# A nanobody against ribosome hibernation promoting factor

A phenylalanine on a β-strand marks this site on ribosome hibernation promoting factor, with isoleucines and charged residues nearby. The structures and binding effects described here were computed, and none was measured in a laboratory.

Target: MQITIRGHHLSITPAIEENIRDRFTQMTKHIDQVNSMQVKLSKDHQLDKRSKKGSANHIAEAIVRLPGIELFAQASADDMYNAITKLTDKLKRQLDKHRKMQLDYQPMEILAT

Starting nanobody: QVQLQESGGGLVQAGGSLRLSCAASGSVSSIAAMGWYRQAPGKQREFVAISLSLMPDYAGSVKGRFTISRDNAKNTVYLQMNSLEPEDTAVYYCNVRQGDDDYWGQGTQVTVSA

Predicted structure:
Amino acid sequence: MQITIRGHHLSITPAIEENIRDRFTQMTKHIDQVNSMQVKLSKDHQLDKRSKKGSANHIAEAIVRLPGIELFAQASADDMYNAITKLTDKLKRQLDKHRKMQLDYQPMEILAT
Amino acid sequence: QVQLQESGGGLVQAGGSLRLSCAASGSVSSIAAMGWYRQAPGKQREFVAISLSLMPDYAGSVKGRFTISRDNAKNTVYLQMNSLEPEDTAVYYCNVRQGDDDYWGQGTQVTVSA
Repeated sequence: MQITIRGHHLSITPAIEENIRDRFTQMTKHIDQVNSMQVKLSKDHQLDKRSKKGSANHIAEAIVRLPGIELFAQASADDMYNAITKLTDKLKRQLDKHRKMQLDYQPMEILAT
Repeated sequence: QVQLQESGGGLVQAGGSLRLSCAASGSVSSIAAMGWYRQAPGKQREFVAISLSLMPDYAGSVKGRFTISRDNAKNTVYLQMNSLEPEDTAVYYCNVRQGDDDYWGQGTQVTVSA
């Protein structure tokens, strides 16, 4: 399984890298085929509409590629480890929903308006 | 709430170009995912492109021909469509995802004639 981790104007520490690899491995341990996972981390440059306060200025984004589908998520927090946790929680929900839909065969309902 | 307005669709000959725009109004986060899906008659809605705040991604069938870009100051996402093919004929829908919310525009028709 290949996980690509990049910083956008940010150095990735070994501790952050290990945290991402551990969480993503646990998130996907029951999934037979994950083609690739890409994770990008950033700080500060993603808050163009935010004012000043101690805001959620750590951003984590990911693309998880499965056969025939791409899953996307992003999360922000006041701390990079919390941002990564929120990110994996969002991806886990999408992964669980994807598995359920394949078992039940119901078209995903996309909300209009 | 977020309201989306697509524009820029129309009729174009194969090989031509169009640029779609989607202006979002309301409470749009700067880290919202903004993108495009399309639906041809009798087919399922399919993914075209998405602009996350840090990275774009594309469906394989449009990679290299379509480019997504975003203007956060205007809360607007653009889809530059080059080298259009008749198979690109569809209604193109703007999509914004923020938190658990998923917003869709009403769509703009793109028709590519041979």

Numbering runs sequentially along each chain. In the starting model, binder F47 and I50 rested against that phenylalanine, target F72, while CDR2 hydrogen-bonded to target K40 and E61.

## CDR2 and its neighbors on the strand face

L52P+D57V was predicted to destabilize binding. In CDR2, L52 had rested against target E61, while D57 met target I63 and formed a salt bridge with R65. Proline restricts the backbone and valine cannot pair with arginine, but the design had no reliable docked model, and neither mutation could be blamed alone.

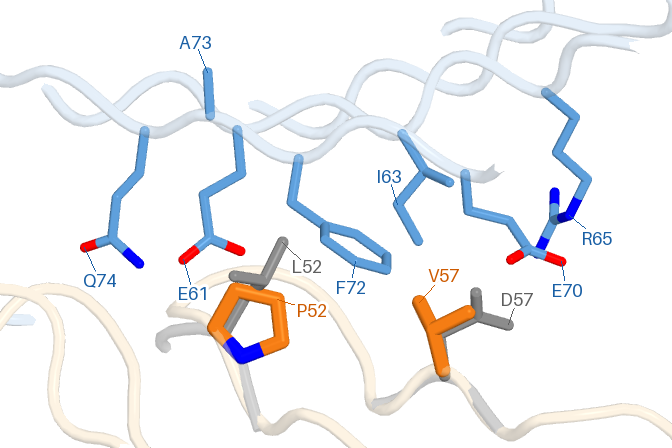
L52P+D57V overlaid on the earlier pose near target E61, I63 and R65, with old side chains gray, new ones orange and target residues blue. Here and below, any dashes link polar atoms that lie close in one sampled model; the discussion ignores those that don't recur across predictions.

The A32R+R97F change hurt predicted binding. A32 in CDR1 had only grazed target Q74, and R97 in CDR3 had grazed target F72. A second aromatic ring might have stacked with F72, but no dependable pose emerged to show what either new side chain did.

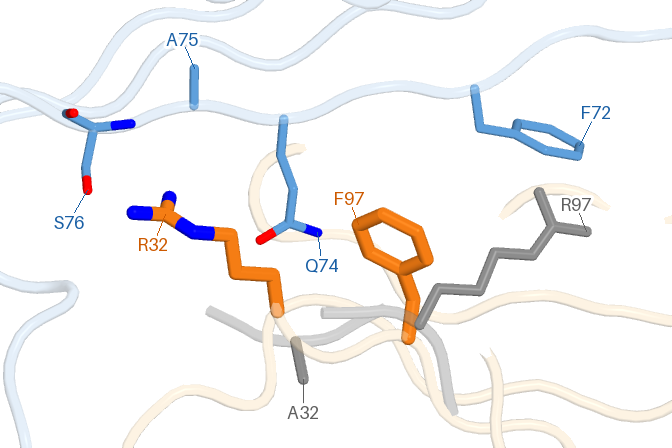
A32R+R97F overlaid on the earlier pose near target F72 and Q74.

With D57K, predicted affinity declined from that of the starting design, still the best so far. The nanobody could not be placed with confidence. Lysine replaced the acidic partner of target R65 with another positive charge, so repulsion was a plausible cause.

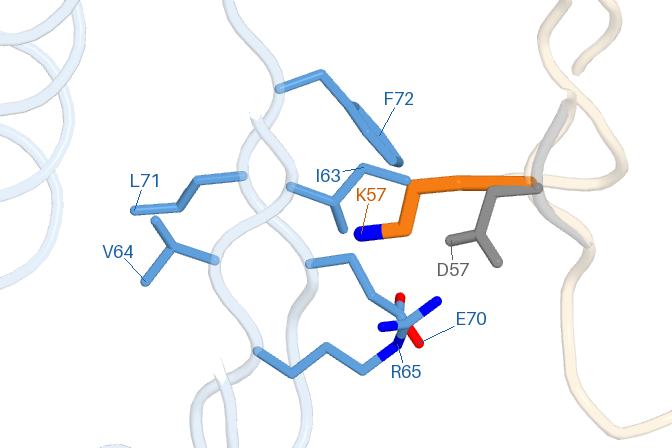
D57K overlaid on the earlier pose near target I63, R65 and E70.

Carrying I31M+I50A, the modelled complex appeared less stable than the starting one. I31 in CDR1 had made a backbone hydrogen bond to target Q74, and I50 in CDR2 had covered part of target F72. Alanine offered less hydrophobic surface, though the uncertain pose and paired mutations left the cause open.

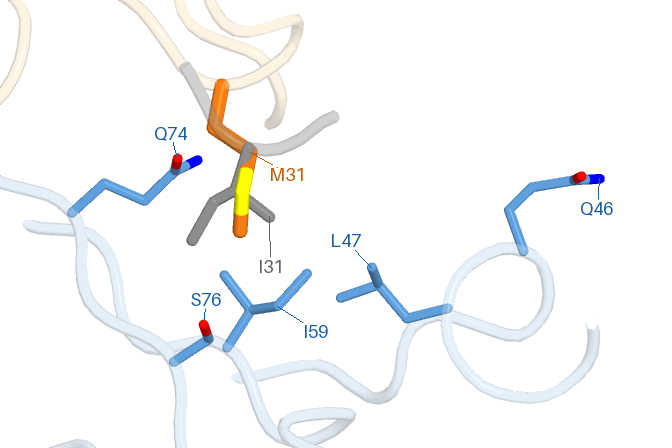
I31M beside target L47, I59 and Q74.

L52Y produced looser predicted binding than the start. Leucine had lain against target E61, and tyrosine yielded no trustworthy pose. The ring may have been too bulky to fit between CDR2 and the strands.

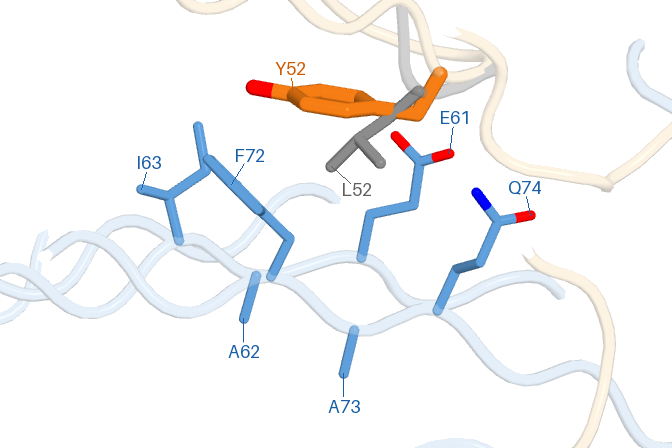
L52Y overlaid on the earlier pose near target E61, I63 and F72.

L54F was also computed to be destabilizing. L54 in CDR2 had nestled among target K40, S42, I59 and E61, with its backbone bonded to K40 and E61. The phenylalanine design had no convincing placement, suggesting that this niche suited a branched aliphatic side chain better than a large, flat ring.

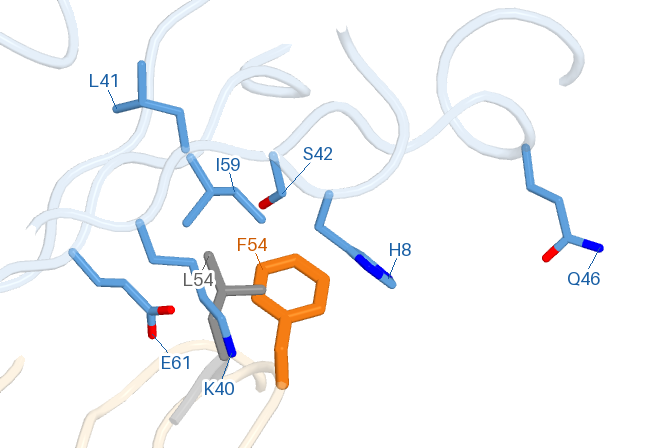
L54F among target K40, S42, I59 and E61.

The S53Y change greatly helped predicted binding, and this became the best design so far. Serine had hydrogen-bonded to target E61. Tyrosine kept the backbone bond to E61, laid its ring against target I59 and reached a hydrogen bond with target D44. The pose shifted, bringing binder I31 against target Q74 and binder M55 against target A62. Tyrosine probably suited this spot because it could serve both a hydrophobic patch and the acid beyond it.

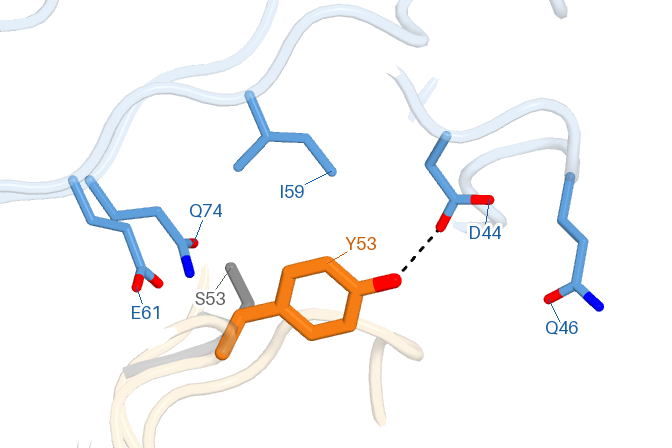
S53Y beside target D44, I59 and E61.

## The CDR2 flank near target R65

For S29K+D57N, predicted affinity fell below that of the S53Y design. Position 29 in CDR1 made no lasting target contact with either side chain. D57 had paired with target R65 while sitting close to the like charge of target E70. Asparagine hydrogen-bonded to both and stayed against I63, but gave up the salt bridge and the F72 contact. Binder I31 also lost its packing with target Q74. Relieving the repulsion may not have repaid these losses, although S29K was never tested separately.

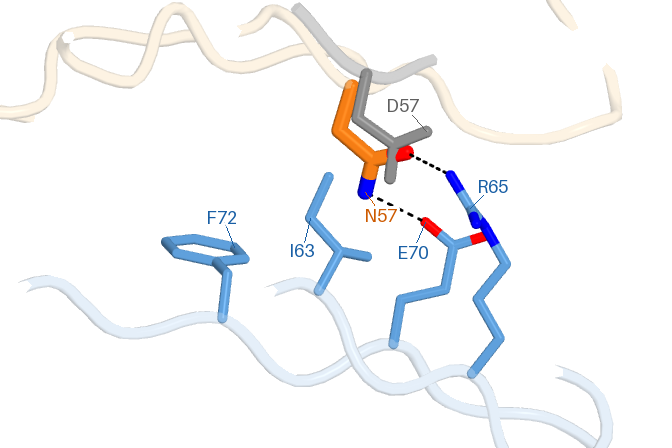
D57N beside target I63, R65, E70 and F72.

Carrying D57K on the S53Y background, the modelled complex appeared far less stable than the best design so far. Again no reliable pose was found. Lysine might have paired with target E70, but the result was more consistent with repulsion from R65.

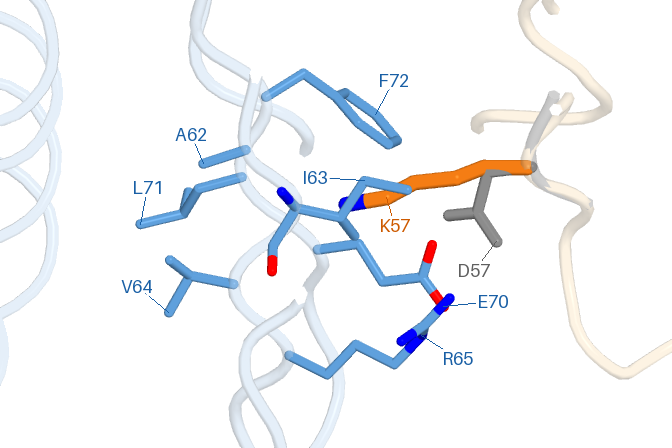
D57K overlaid on the S53Y pose near target R65, E70 and F72.

L52G+Y58T produced much tighter predicted binding and was carried forward with S53Y as the best design so far. Both CDR2 side chains shrank. L52 had pressed against target E61, I63 and F72, whereas glycine only brushed E61 and F72. Y58 had skimmed target E70, and threonine lightly met I63 and R65.

The pose shifted again. Binder A33 reached target F72, and framework residues Q44 and F47 reached target M101 and E70, respectively. Binder D57 lost its I63 contact and R65 salt bridge, and I31 lost its packing with Q74. Removing bulk seemingly let the nanobody settle into a fit worth more than those contacts.

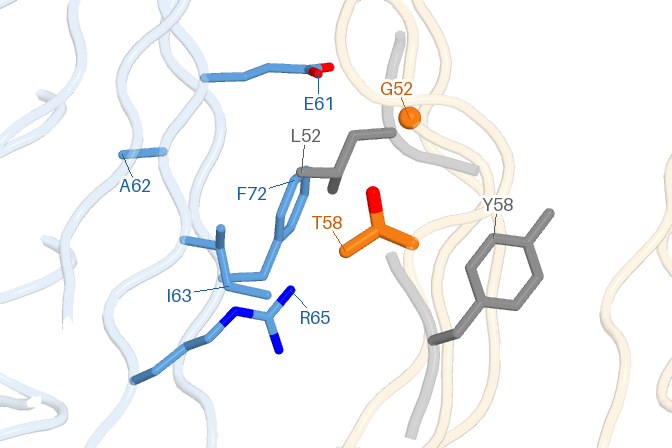
L52G+Y58T near target E61, I63, R65 and F72.

A59K was neutral for predicted binding and was not kept. Alanine at this CDR2 position had hardly touched target R65, while the lysine variant bonded to it through the backbone, which requires no particular side chain. Binder I31 lost target L47 and binder F47 lost target F72, perhaps offsetting the gain.

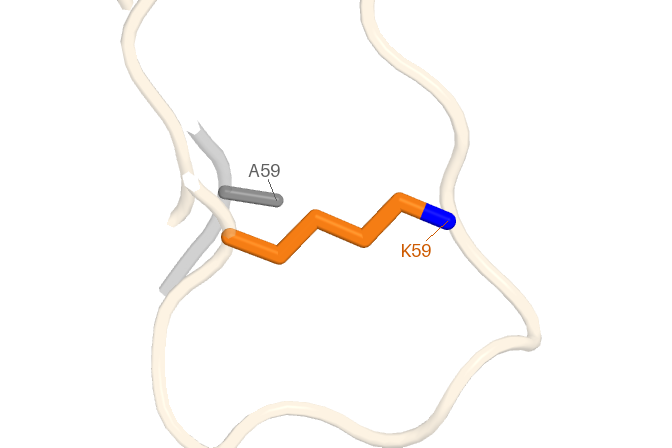
A59K, with no target residue close enough to be drawn.

## Around target Q74, F72 and R65

The I31M change badly hurt predicted binding. Isoleucine had touched both target L47 and I59, while methionine kept I59 and the backbone bond to Q74 but lost L47. Binder F47 also left target F72, and G99 in CDR3 lost its backbone bond to Q74. The return of the salt bridge between binder D57 and target R65 did not compensate. Compact isoleucine may have positioned CDR1 better than flexible methionine.

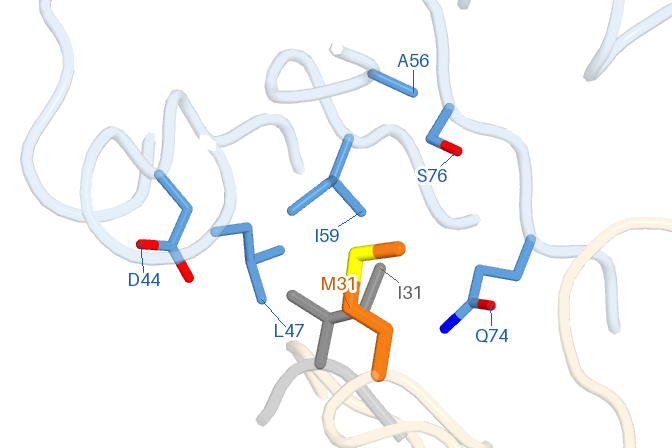
I31M beside target L47, I59 and Q74.

With the reversion T58Y, predicted affinity dropped far below the best design so far. In place of threonine's light contacts with target I63 and R65, tyrosine made a backbone bond to R65. Binder D57 regained I63 and R65, and binder G60 bonded to target E70. However, binder L54 lost its backbone bond to target K40, and M55 lost target Q38 and V39. The larger residue apparently favored the flank at the expense of the center of CDR2. This showed that T58 mattered alongside G52, and that glycine alone could not account for the earlier gain.

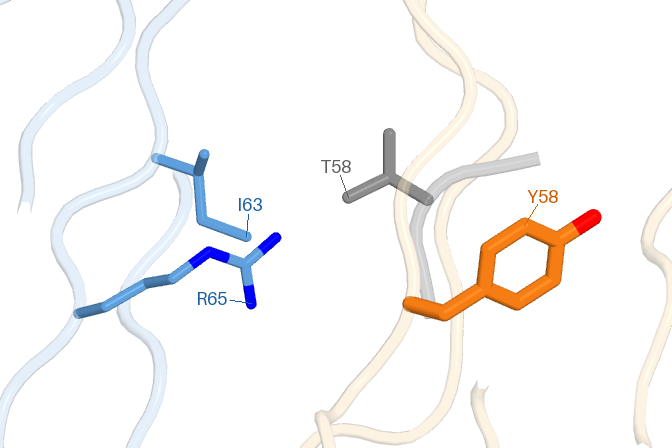
T58Y beside target I63 and R65.

Carrying D57K+T58Y, the modelled complex appeared much less stable than the best design so far and had no dependable pose. D57 had no persistent target contact to lose, and T58 had only light ones. Tyrosine was already costly alone, so any added harm from lysine near target R65 remained uncertain.

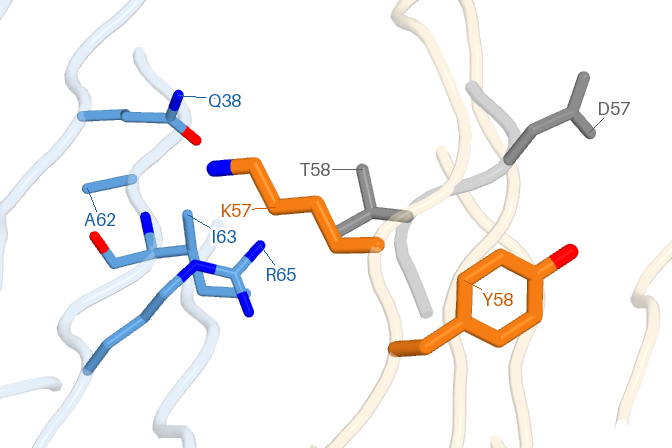
D57K+T58Y overlaid on the earlier pose near target I63 and R65.

I50F produced much looser predicted binding than the best design so far. Both side chains contacted target F72, but with phenylalanine, binder M55 lost its packing against target E61 and I63. The extra bulk probably displaced M55 from its seat on the strands.

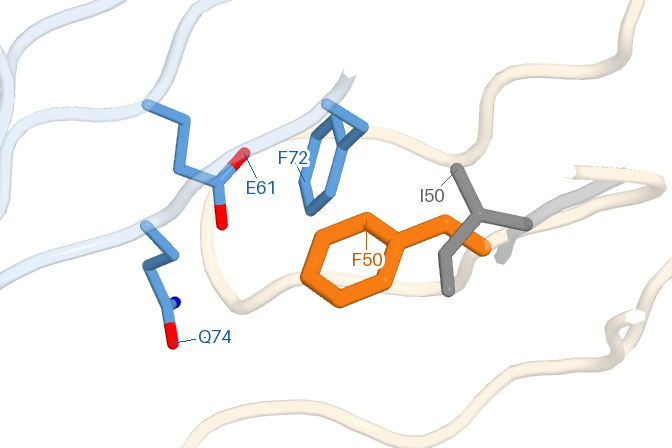
I50F beside target E61, F72 and Q74.

V28I+T58Y was predicted to destabilize binding. Position 28 in CDR1 stayed clear of the target with either residue. Y58 again bonded to target R65 through its backbone, and binder D57 and G60 engaged the flank, while M55 lost target Q38 and V39 and binder F47 lost F72. The decline was smaller than with T58Y alone, for reasons the contacts did not settle.

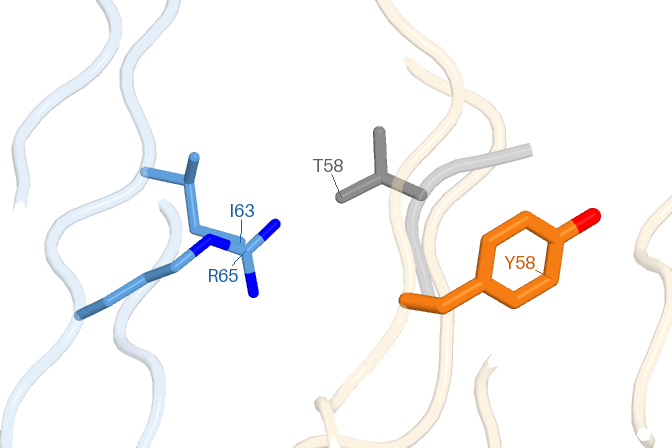
T58Y beside target I63 and R65.

The I31L+D100S change severely hurt predicted binding. Leucine preserved isoleucine's contacts with target L47, I59 and Q74. In CDR3, serine gave up the salt bridge from D100 to target K86 and only grazed K90. Binder G99 lost its bond to Q74 and binder F47 lost F72, while D57 regained I63 and R65. The missing acid was a plausible cause, but I31M had caused the same G99 and F47 losses, so leucine could not be cleared.

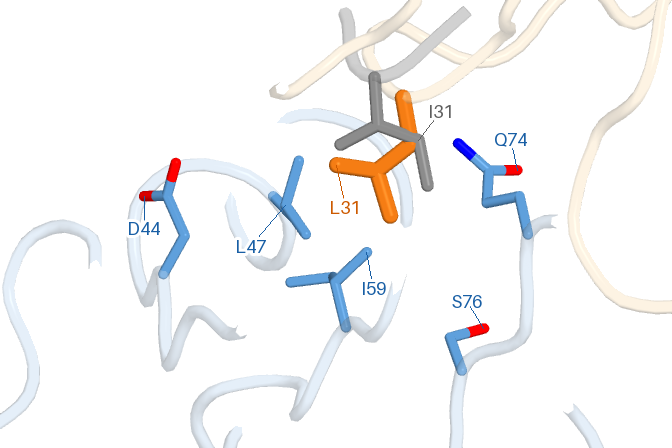
I31L beside target L47, I59 and Q74.

## The interface as a whole

The best design overall carried L52G+S53Y+Y58T. Its predicted binding was far better than that of the start, and its interface was modelled with moderate confidence.

Final nanobody: QVQLQESGGGLVQAGGSLRLSCAASGSVSSIAAMGWYRQAPGKQREFVAISGYLMPDTAGSVKGRFTISRDNAKNTVYLQMNSLEPEDTAVYYCNVRQGDDDYWGQGTQVTVSA

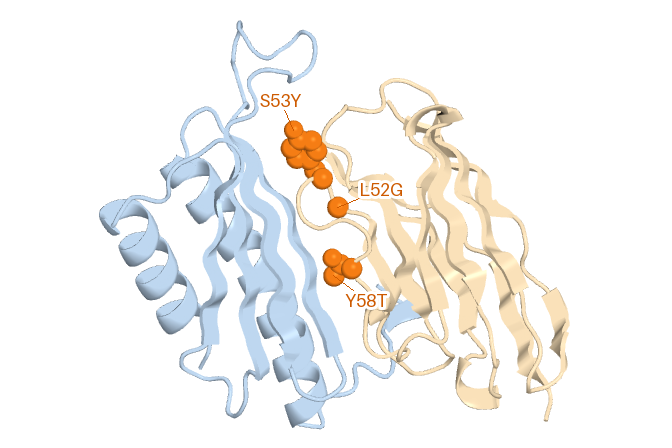
The final complex, with the target pale blue, the binder pale orange and the side chains that differ from the start as orange spheres.

The predictions favored a binder whose CDR2 lay close against the target's strands, with backbone bonds to K40 and E61. Binder Y53 spanned target I59 and D44, L54 filled the niche by K40, S42 and I59, and M55 stretched from Q38 and V39 to I63 and F72. Small residues at binder 52 and 58, glycine and threonine together, appeared to allow that fit.

Target F72 was surrounded by binder A33, F47, I50, M55 and R97, with isoleucine preferred to phenylalanine at 50. At the edges, the models favored isoleucine at binder 31 against target L47 and I59 and, less certainly, an acid at 100 facing target K86.

The predictions argued against aromatic rings at binder 50, 52, 54 and 58, methionine at 31 and lysine at 57. Aspartate remained the best residue tried at 57, but every design that restored its salt bridge to target R65 lost contacts elsewhere and was predicted to bind less well.